Mutations in a nanobody designed against pyridoxamine 5'-phosphate oxidase

The target is pyridoxamine 5'-phosphate oxidase from Nocardioides.

Target sequence: MSIPVEIADLAAALEDFGAGYLLTVSTSAGVKAVTVEPTLEGGTLLVRAPGRGTLANLAAHEAVTVLFPPREPRGHTLLVDGTATACGDTGEDVRVEPTGAVLHRPADHADGPPAPGAGGCGHDCTPVT

Starting nanobody, numbered sequentially rather than by an antibody scheme: QVQLQESGGGLVQPGGSLRLSCAASGSTGFFIEMGWYRQAPGKQRELVAAISFEGGTNYADSVKGRFTISRDNAKNTVYLQMNSLKPEDTAVYYCTARLASTEGPYWGQGTQVTVSS

A model of the two together, with the target as the first chain:
Amino acid sequence: MSIPVEIADLAAALEDFGAGYLLTVSTSAGVKAVTVEPTLEGGTLLVRAPGRGTLANLAAHEAVTVLFPPREPRGHTLLVDGTATACGDTGEDVRVEPTGAVLHRPADHADGPPAPGAGGCGHDCTPVT
Amino acid sequence: QVQLQESGGGLVQPGGSLRLSCAASGSTGFFIEMGWYRQAPGKQRELVAAISFEGGTNYADSVKGRFTISRDNAKNTVYLQMNSLKPEDTAVYYCTARLASTEGPYWGQGTQVTVSS
Repeated sequence: MSIPVEIADLAAALEDFGAGYLLTVSTSAGVKAVTVEPTLEGGTLLVRAPGRGTLANLAAHEAVTVLFPPREPRGHTLLVDGTATACGDTGEDVRVEPTGAVLHRPADHADGPPAPGAGGCGHDCTPVT
Repeated sequence: QVQLQESGGGLVQPGGSLRLSCAASGSTGFFIEMGWYRQAPGKQRELVAAISFEGGTNYADSVKGRFTISRDNAKNTVYLQMNSLKPEDTAVYYCTARLASTEGPYWGQGTQVTVSS
């Protein structure tokens, strides 16, 4: 299931996430994923030095997704689609202009708080791990 | 670390009204769901109402038509307007909030609501 995230809300949504992955596409339609720690600056994501393979992909195809996995296994993944260009003094960095964002998790992870009388510990217990 | 602070509880006569508030602090995060549970003495904690970031609501059957949940996303605050209160509404009311990236909700400490003449 997916929850749309308005670009204006992206800064708030990102507060819940850590490191992510920059996904780029090669000319042979292969997907490359590299670990990134982007920062949001003026509505764009700055990615420091994601590597030559990523930069080569971007020279051919500017469309990207930045994927932020959940902090906990059954949380949502944040997916930010956008276009990316090389930047920085040495041209080794990447700036992503977001065009859309969603929060996603598999439908079987879409549990809300347990219903009253749902057995076991109820809501007095703090879930661990 | 998210912290939830309830307010607005108290003593009220049957047929009266109360408005509960719960403010989330310690994060400016994106709360995909906020809500209220209650627990009467000797009973299990039960859902009262929940509201999604987009405004979709869910109510327990026992409160439909009497209680209204709302939220102010800019303030990360959820409200529960409780009208036509009955003695069986007497309970500790707990605020909940869920971040997108975490599995379980955060819980407030609770606020007492007592309905008696």

All structures and effects on binding described here come from computation, not from experiment.

Round 1 makes T102Y in the binder's CDR3, and the variant comes out level with the starting design in the prediction. Threonine rests against target E72; tyrosine keeps that contact, reaches target G75 and hydrogen-bonds to target R74. The pose shifts, however, and while binder E33 gains a salt bridge to target R74, binder Y37 loses its hold on target P113. Gains and losses may cancel, and the starting design remains the incumbent.

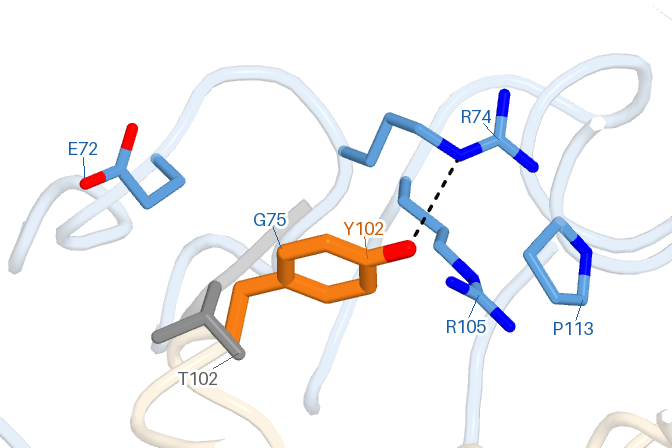
T102Y beside target E72, R74 and G75, with the old side chain in gray, the new one in orange and target residues in blue. Here and below, any dashes link polar atoms that lie close in one sampled model; some don't hold up in repeat predictions, and the text doesn't count them.

In round 2, L99F is predicted to bind more weakly. The leucine lies against target D16, whereas the phenylalanine variant cannot be placed reliably on the target. The ring may be too bulky for this part of CDR3, though there are no new contacts to confirm it. L99 is kept.

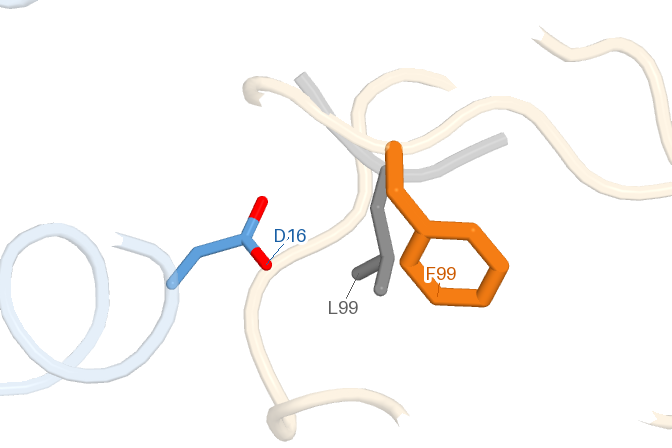
L99F and target D16.

R98D, in round 3, comes out behind the incumbent in the prediction. The CDR3 arginine only grazes the target loop at D111, G112 and P113, yet its replacement leaves the binding pose uncertain. A new negative charge near target D111 could be unfavorable, but such faint contacts do not settle the cause.

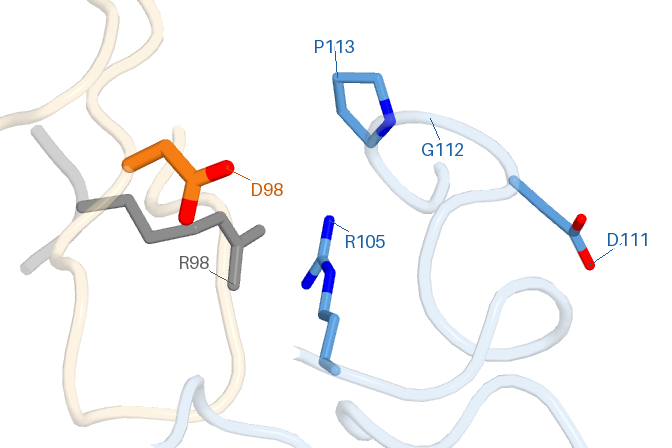
R98D near target R105, D111, G112 and P113.

Round 4 tests S101G, and predicted binding weakens. The serine sits among target D16, F17 and R71, hydrogen-bonding to the D16 backbone while its own backbone pairs with that of target R71 and E72. No dependable pose emerges with glycine. Removing the hydroxyl and making CDR3 more flexible plausibly undermines this link between a target helix and loop.

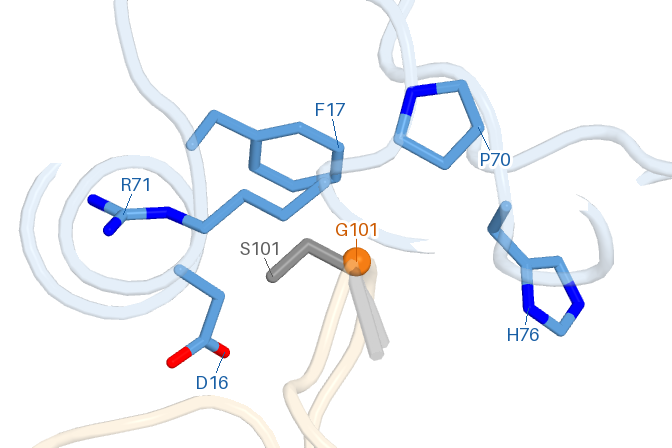
S101G among target D16, F17, P70, R71 and H76.

Round 5 combines A100V+S101Y, which falls behind in the prediction. In the incumbent, A100 touches target L103 and pairs with the backbone of target H76, next to the bonds made by binder S101. The variant has no well-defined placement. Larger side chains may disrupt this close approach of backbones, but neither mutation can be blamed alone, and both are dropped.

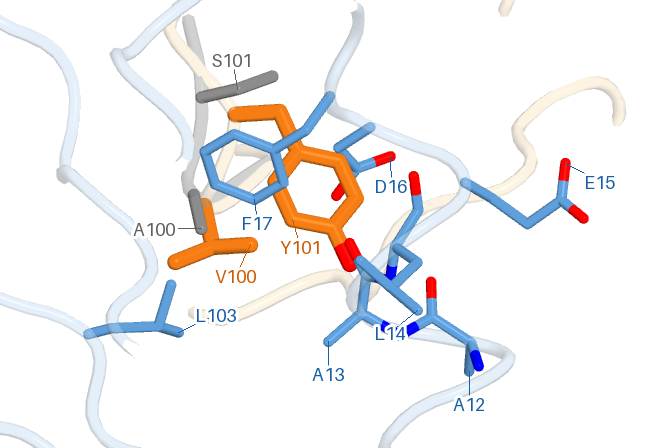
A100V+S101Y laid onto the earlier design's pose, with target A13, D16, F17 and L103.

With T102R in round 6, the binder is predicted to bind more tightly. Where threonine simply touches target E72, arginine forms a salt bridge with it and also lies along target R71. Pairing with the carboxylate appears to outweigh the nearby positive charge of R71, and it is something the uncharged tyrosine of round 1 cannot offer. T102R enters the incumbent.

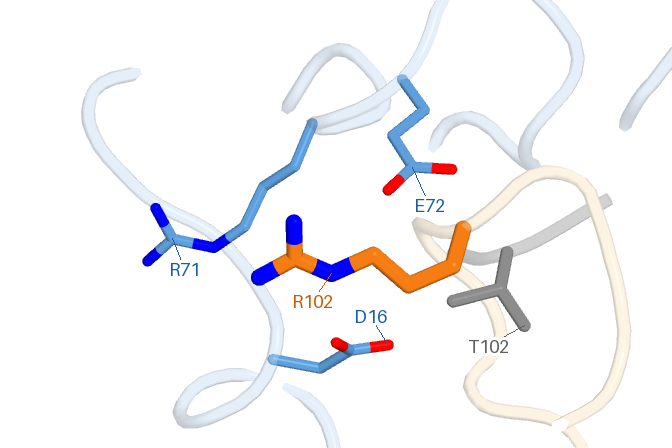
T102R with target D16, R71 and E72.

Round 7 introduces P105S and leaves predicted binding essentially unchanged. The CDR3 proline contacts target P113, while serine finds no lasting partner. As the pose adjusts, binder F30 parts from target D9 and binder Y37 from target P113. These particular contacts seem to contribute little, and the incumbent keeps P105.

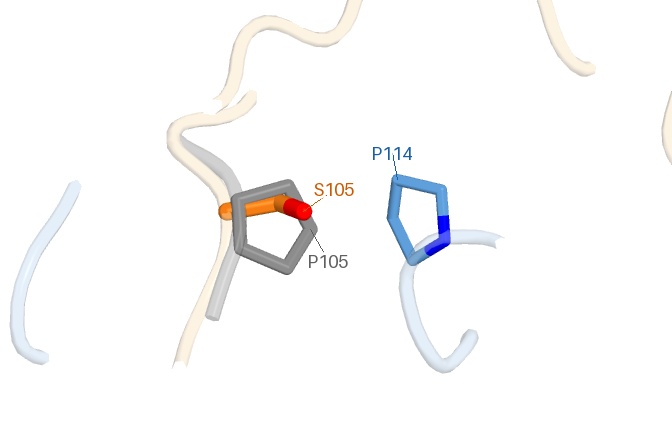
P105S near target P114, with the old binder laid onto the new pose.

In round 8, E103N comes out ahead in the prediction. The binder's glutamate lies against target E72 and R74, bringing its negative charge close to that of E72. In a shifted pose, asparagine gives up this packing but preserves the backbone hydrogen bond to target E72. Relief of charge repulsion is the likely benefit, and E103N is carried forward.

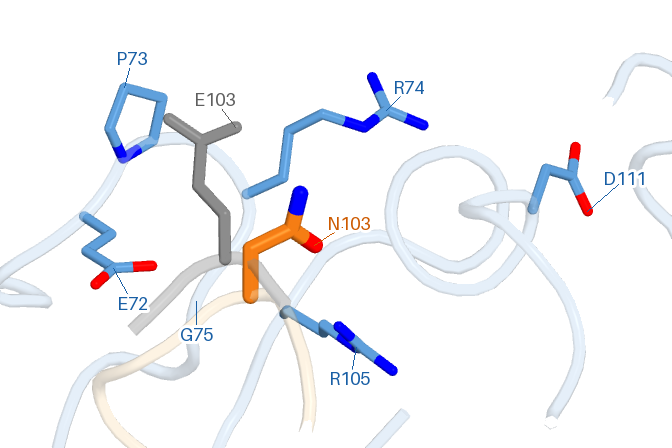
E103N alongside target E72, P73, R74 and R105.

Round 9 makes T28N+G29S+G104S, and the prediction is tighter binding. All the original residues merely brush the target. In CDR1, N28 now rests on target E15 and S29 hydrogen-bonds to the backbone of target A12; in CDR3, S104 bonds to target E72 through both backbone and side chain. The pose moves, bringing binder N103 to target R74 and R105 and taking binder F30 and F53 off target D9. The added polar contacts probably help, although their separate effects are unknown. All three mutations join the incumbent.

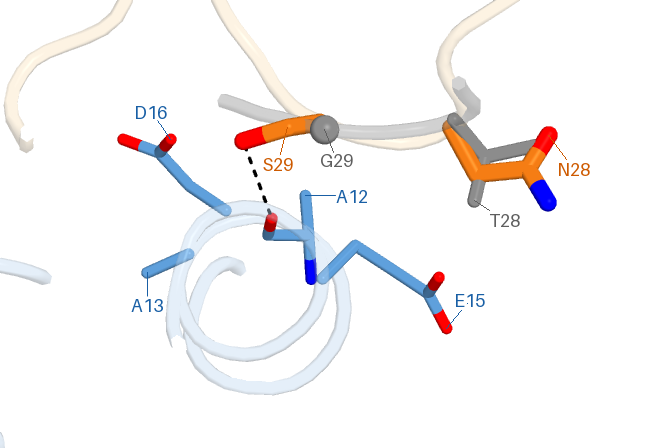
T28N+G29S beside target A12, A13, E15 and D16.

N103W, in round 10, is predicted to bind more weakly. Tryptophan keeps the contacts with target E72 and R74 and extends across target G112, P113 and P114, but lacks asparagine's hydrogen bond to target R105. Binder N28 and S29 also lose their contacts with target E15 and A12. The extra surface apparently fails to compensate, even with a new salt bridge from binder R102 to target D16, so N103 stays.

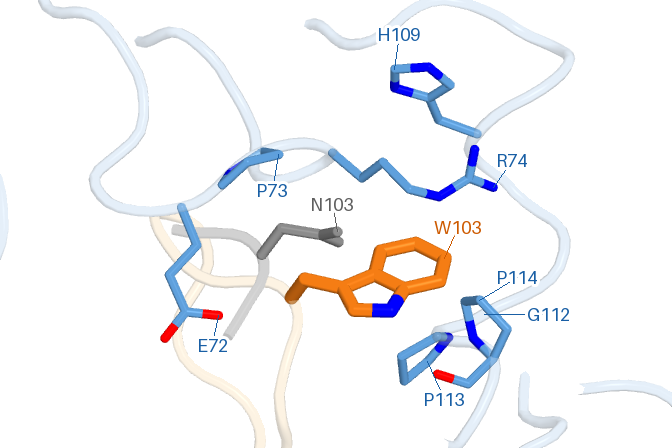
N103W with target E72, R74, G112, P113 and P114.

Round 11 tries R98F+R102G, which comes out far behind in the prediction. Binder R98, although close to the like charge of target R105, forms a salt bridge with target D124; phenylalanine instead touches target H123. Glycine at binder position 102 gives up the salt bridge to target E72 and the packing against target R71. The pose shifts and CDR1 contacts are lost too. Removing the charge pairs is a plausible cause, but the cost cannot be divided between the mutations.

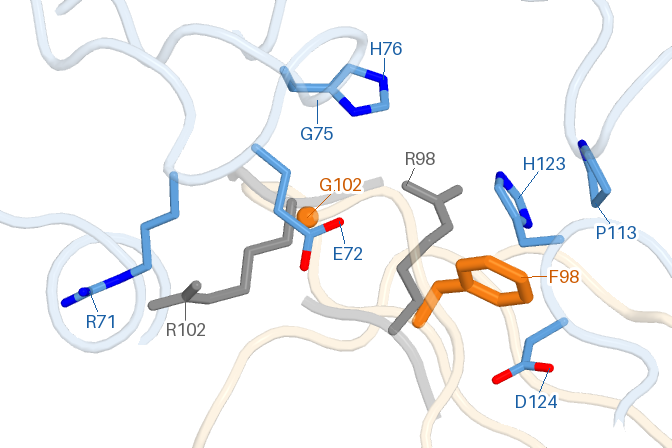
R98F+R102G with target R71, E72, H123 and D124.

Round 12 pairs L99I+S104T, and weaker binding is predicted. The local contacts do not explain it: isoleucine still meets target D16, and threonine reproduces serine's hydrogen bonds to target E72. Both new residues branch close to the backbone, which might alter how CDR3 sits. The pose does change, separating binder N28, S29 and I32 from target E15, A12 and I3, respectively. The incumbent stands.

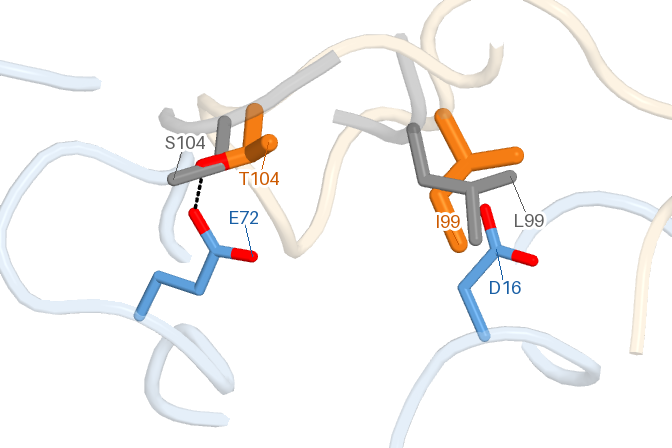
L99I+S104T with target D16 and E72.

In round 13, I32A+A100F comes out ahead in the prediction. F100 retains alanine's backbone bonds to target D16 and H76 and its packing against target H76 and L103. It also reaches target I3, which binder position 32 releases on shrinking to alanine. With the accompanying shift, binder Y37 bonds to the backbone of target P114, while binder N103 loses its bond to target R105. The smaller CDR1 residue may make room for the ring on this largely nonpolar patch, though neither mutation is tested alone. Both are adopted.

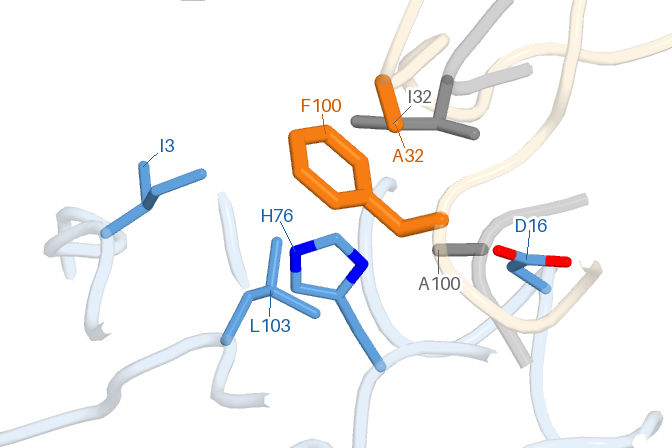
I32A+A100F among target I3, D16, H76 and L103.

N28M+R98Y, in round 14, is predicted to bind much more weakly. Methionine lies against target E15 and D16 but lacks the backbone hydrogen bond that binder N28 makes to E15. Tyrosine touches target P113 and removes the like-charge approach of binder R98 to target R105. Yet the binder moves, breaking the bonds from its S29 and Y37 to the target backbone. The new packing seems a poor exchange for hydrogen bonds, whichever mutation drives the movement.

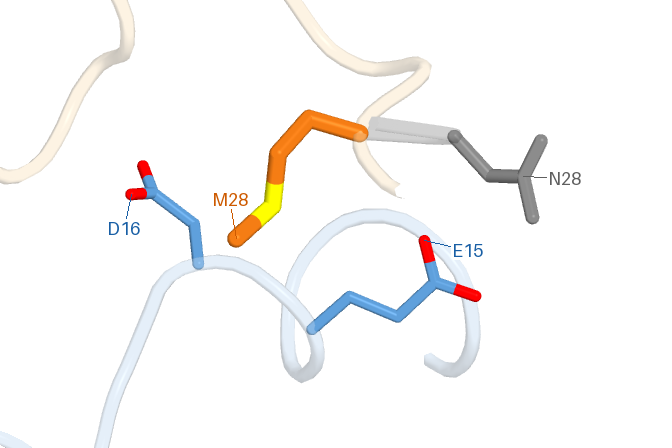
N28M beside target E15 and D16.

Round 15 makes E33V+R102Y, which falls far behind the incumbent in the prediction. Binder position 33, in CDR1, trades contact with target P113 for target D124. Y102 still lies against target R71 and E72 but cannot form arginine's salt bridge. In the altered pose, binder L47 and A50 leave target P113, and binder Y37 loses its bond to target P114. Both the missing charge pair and the loosened hold on this proline-rich loop may contribute, and neither mutation is kept.

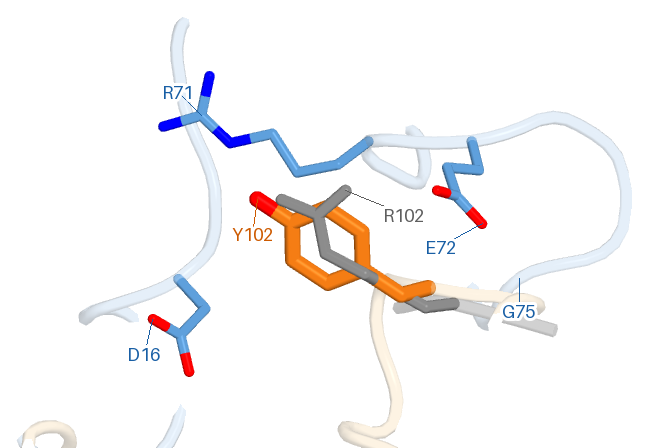
R102Y near target D16, R71, E72 and G75, with the old binder laid onto the new pose.

The best design is the incumbent from round 13, carrying T28N+G29S+I32A+A100F+T102R+E103N+G104S. It comes out far ahead of the starting nanobody in the prediction, and its interface is modelled with confidence.

Final sequence: QVQLQESGGGLVQPGGSLRLSCAASGSNSFFAEMGWYRQAPGKQRELVAAISFEGGTNYADSVKGRFTISRDNAKNTVYLQMNSLKPEDTAVYYCTARLFSRNSPYWGQGTQVTVSS

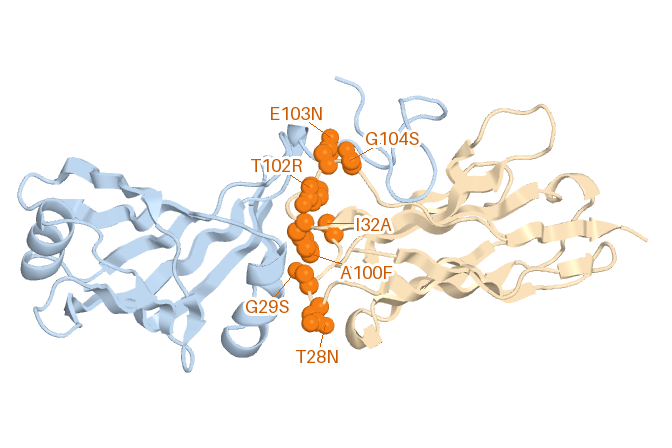
The whole final complex, with the target in pale blue, the binder in pale orange and side chains that differ from the start as orange spheres.

Against this target, the predictions favor an interface carried by binder residues 99 to 104, whose backbone hydrogen-bonds to target D16, R71, E72 and H76. They favor leucine at 99, a small hydroxyl-bearing serine at 101, and an aromatic ring at 100, paired with a small residue at 32, to cover target I3, H76 and L103. The clearest single gains surround target E72: a positive arginine at binder position 102 and a neutral asparagine in place of an acid at 103. Binder N28, S29 and S104 are favored as a group and supply further hydrogen bonds. At the edges, binder F30 covers the target helix around A12, while binder E33, Y37, L47 and A50 meet target P113 and P114.

The predictions disfavor aspartate at binder position 98, phenylalanine at 99, glycine at 101 and tryptophan at 103. They also disfavor the tested combinations that remove R98 or R102, enlarge 100 and 101 together, or add branching near the backbone at 99 and 104. Added bulk fares best where it leaves the salt bridge to target E72 and the hydrogen bonds of CDR1 intact.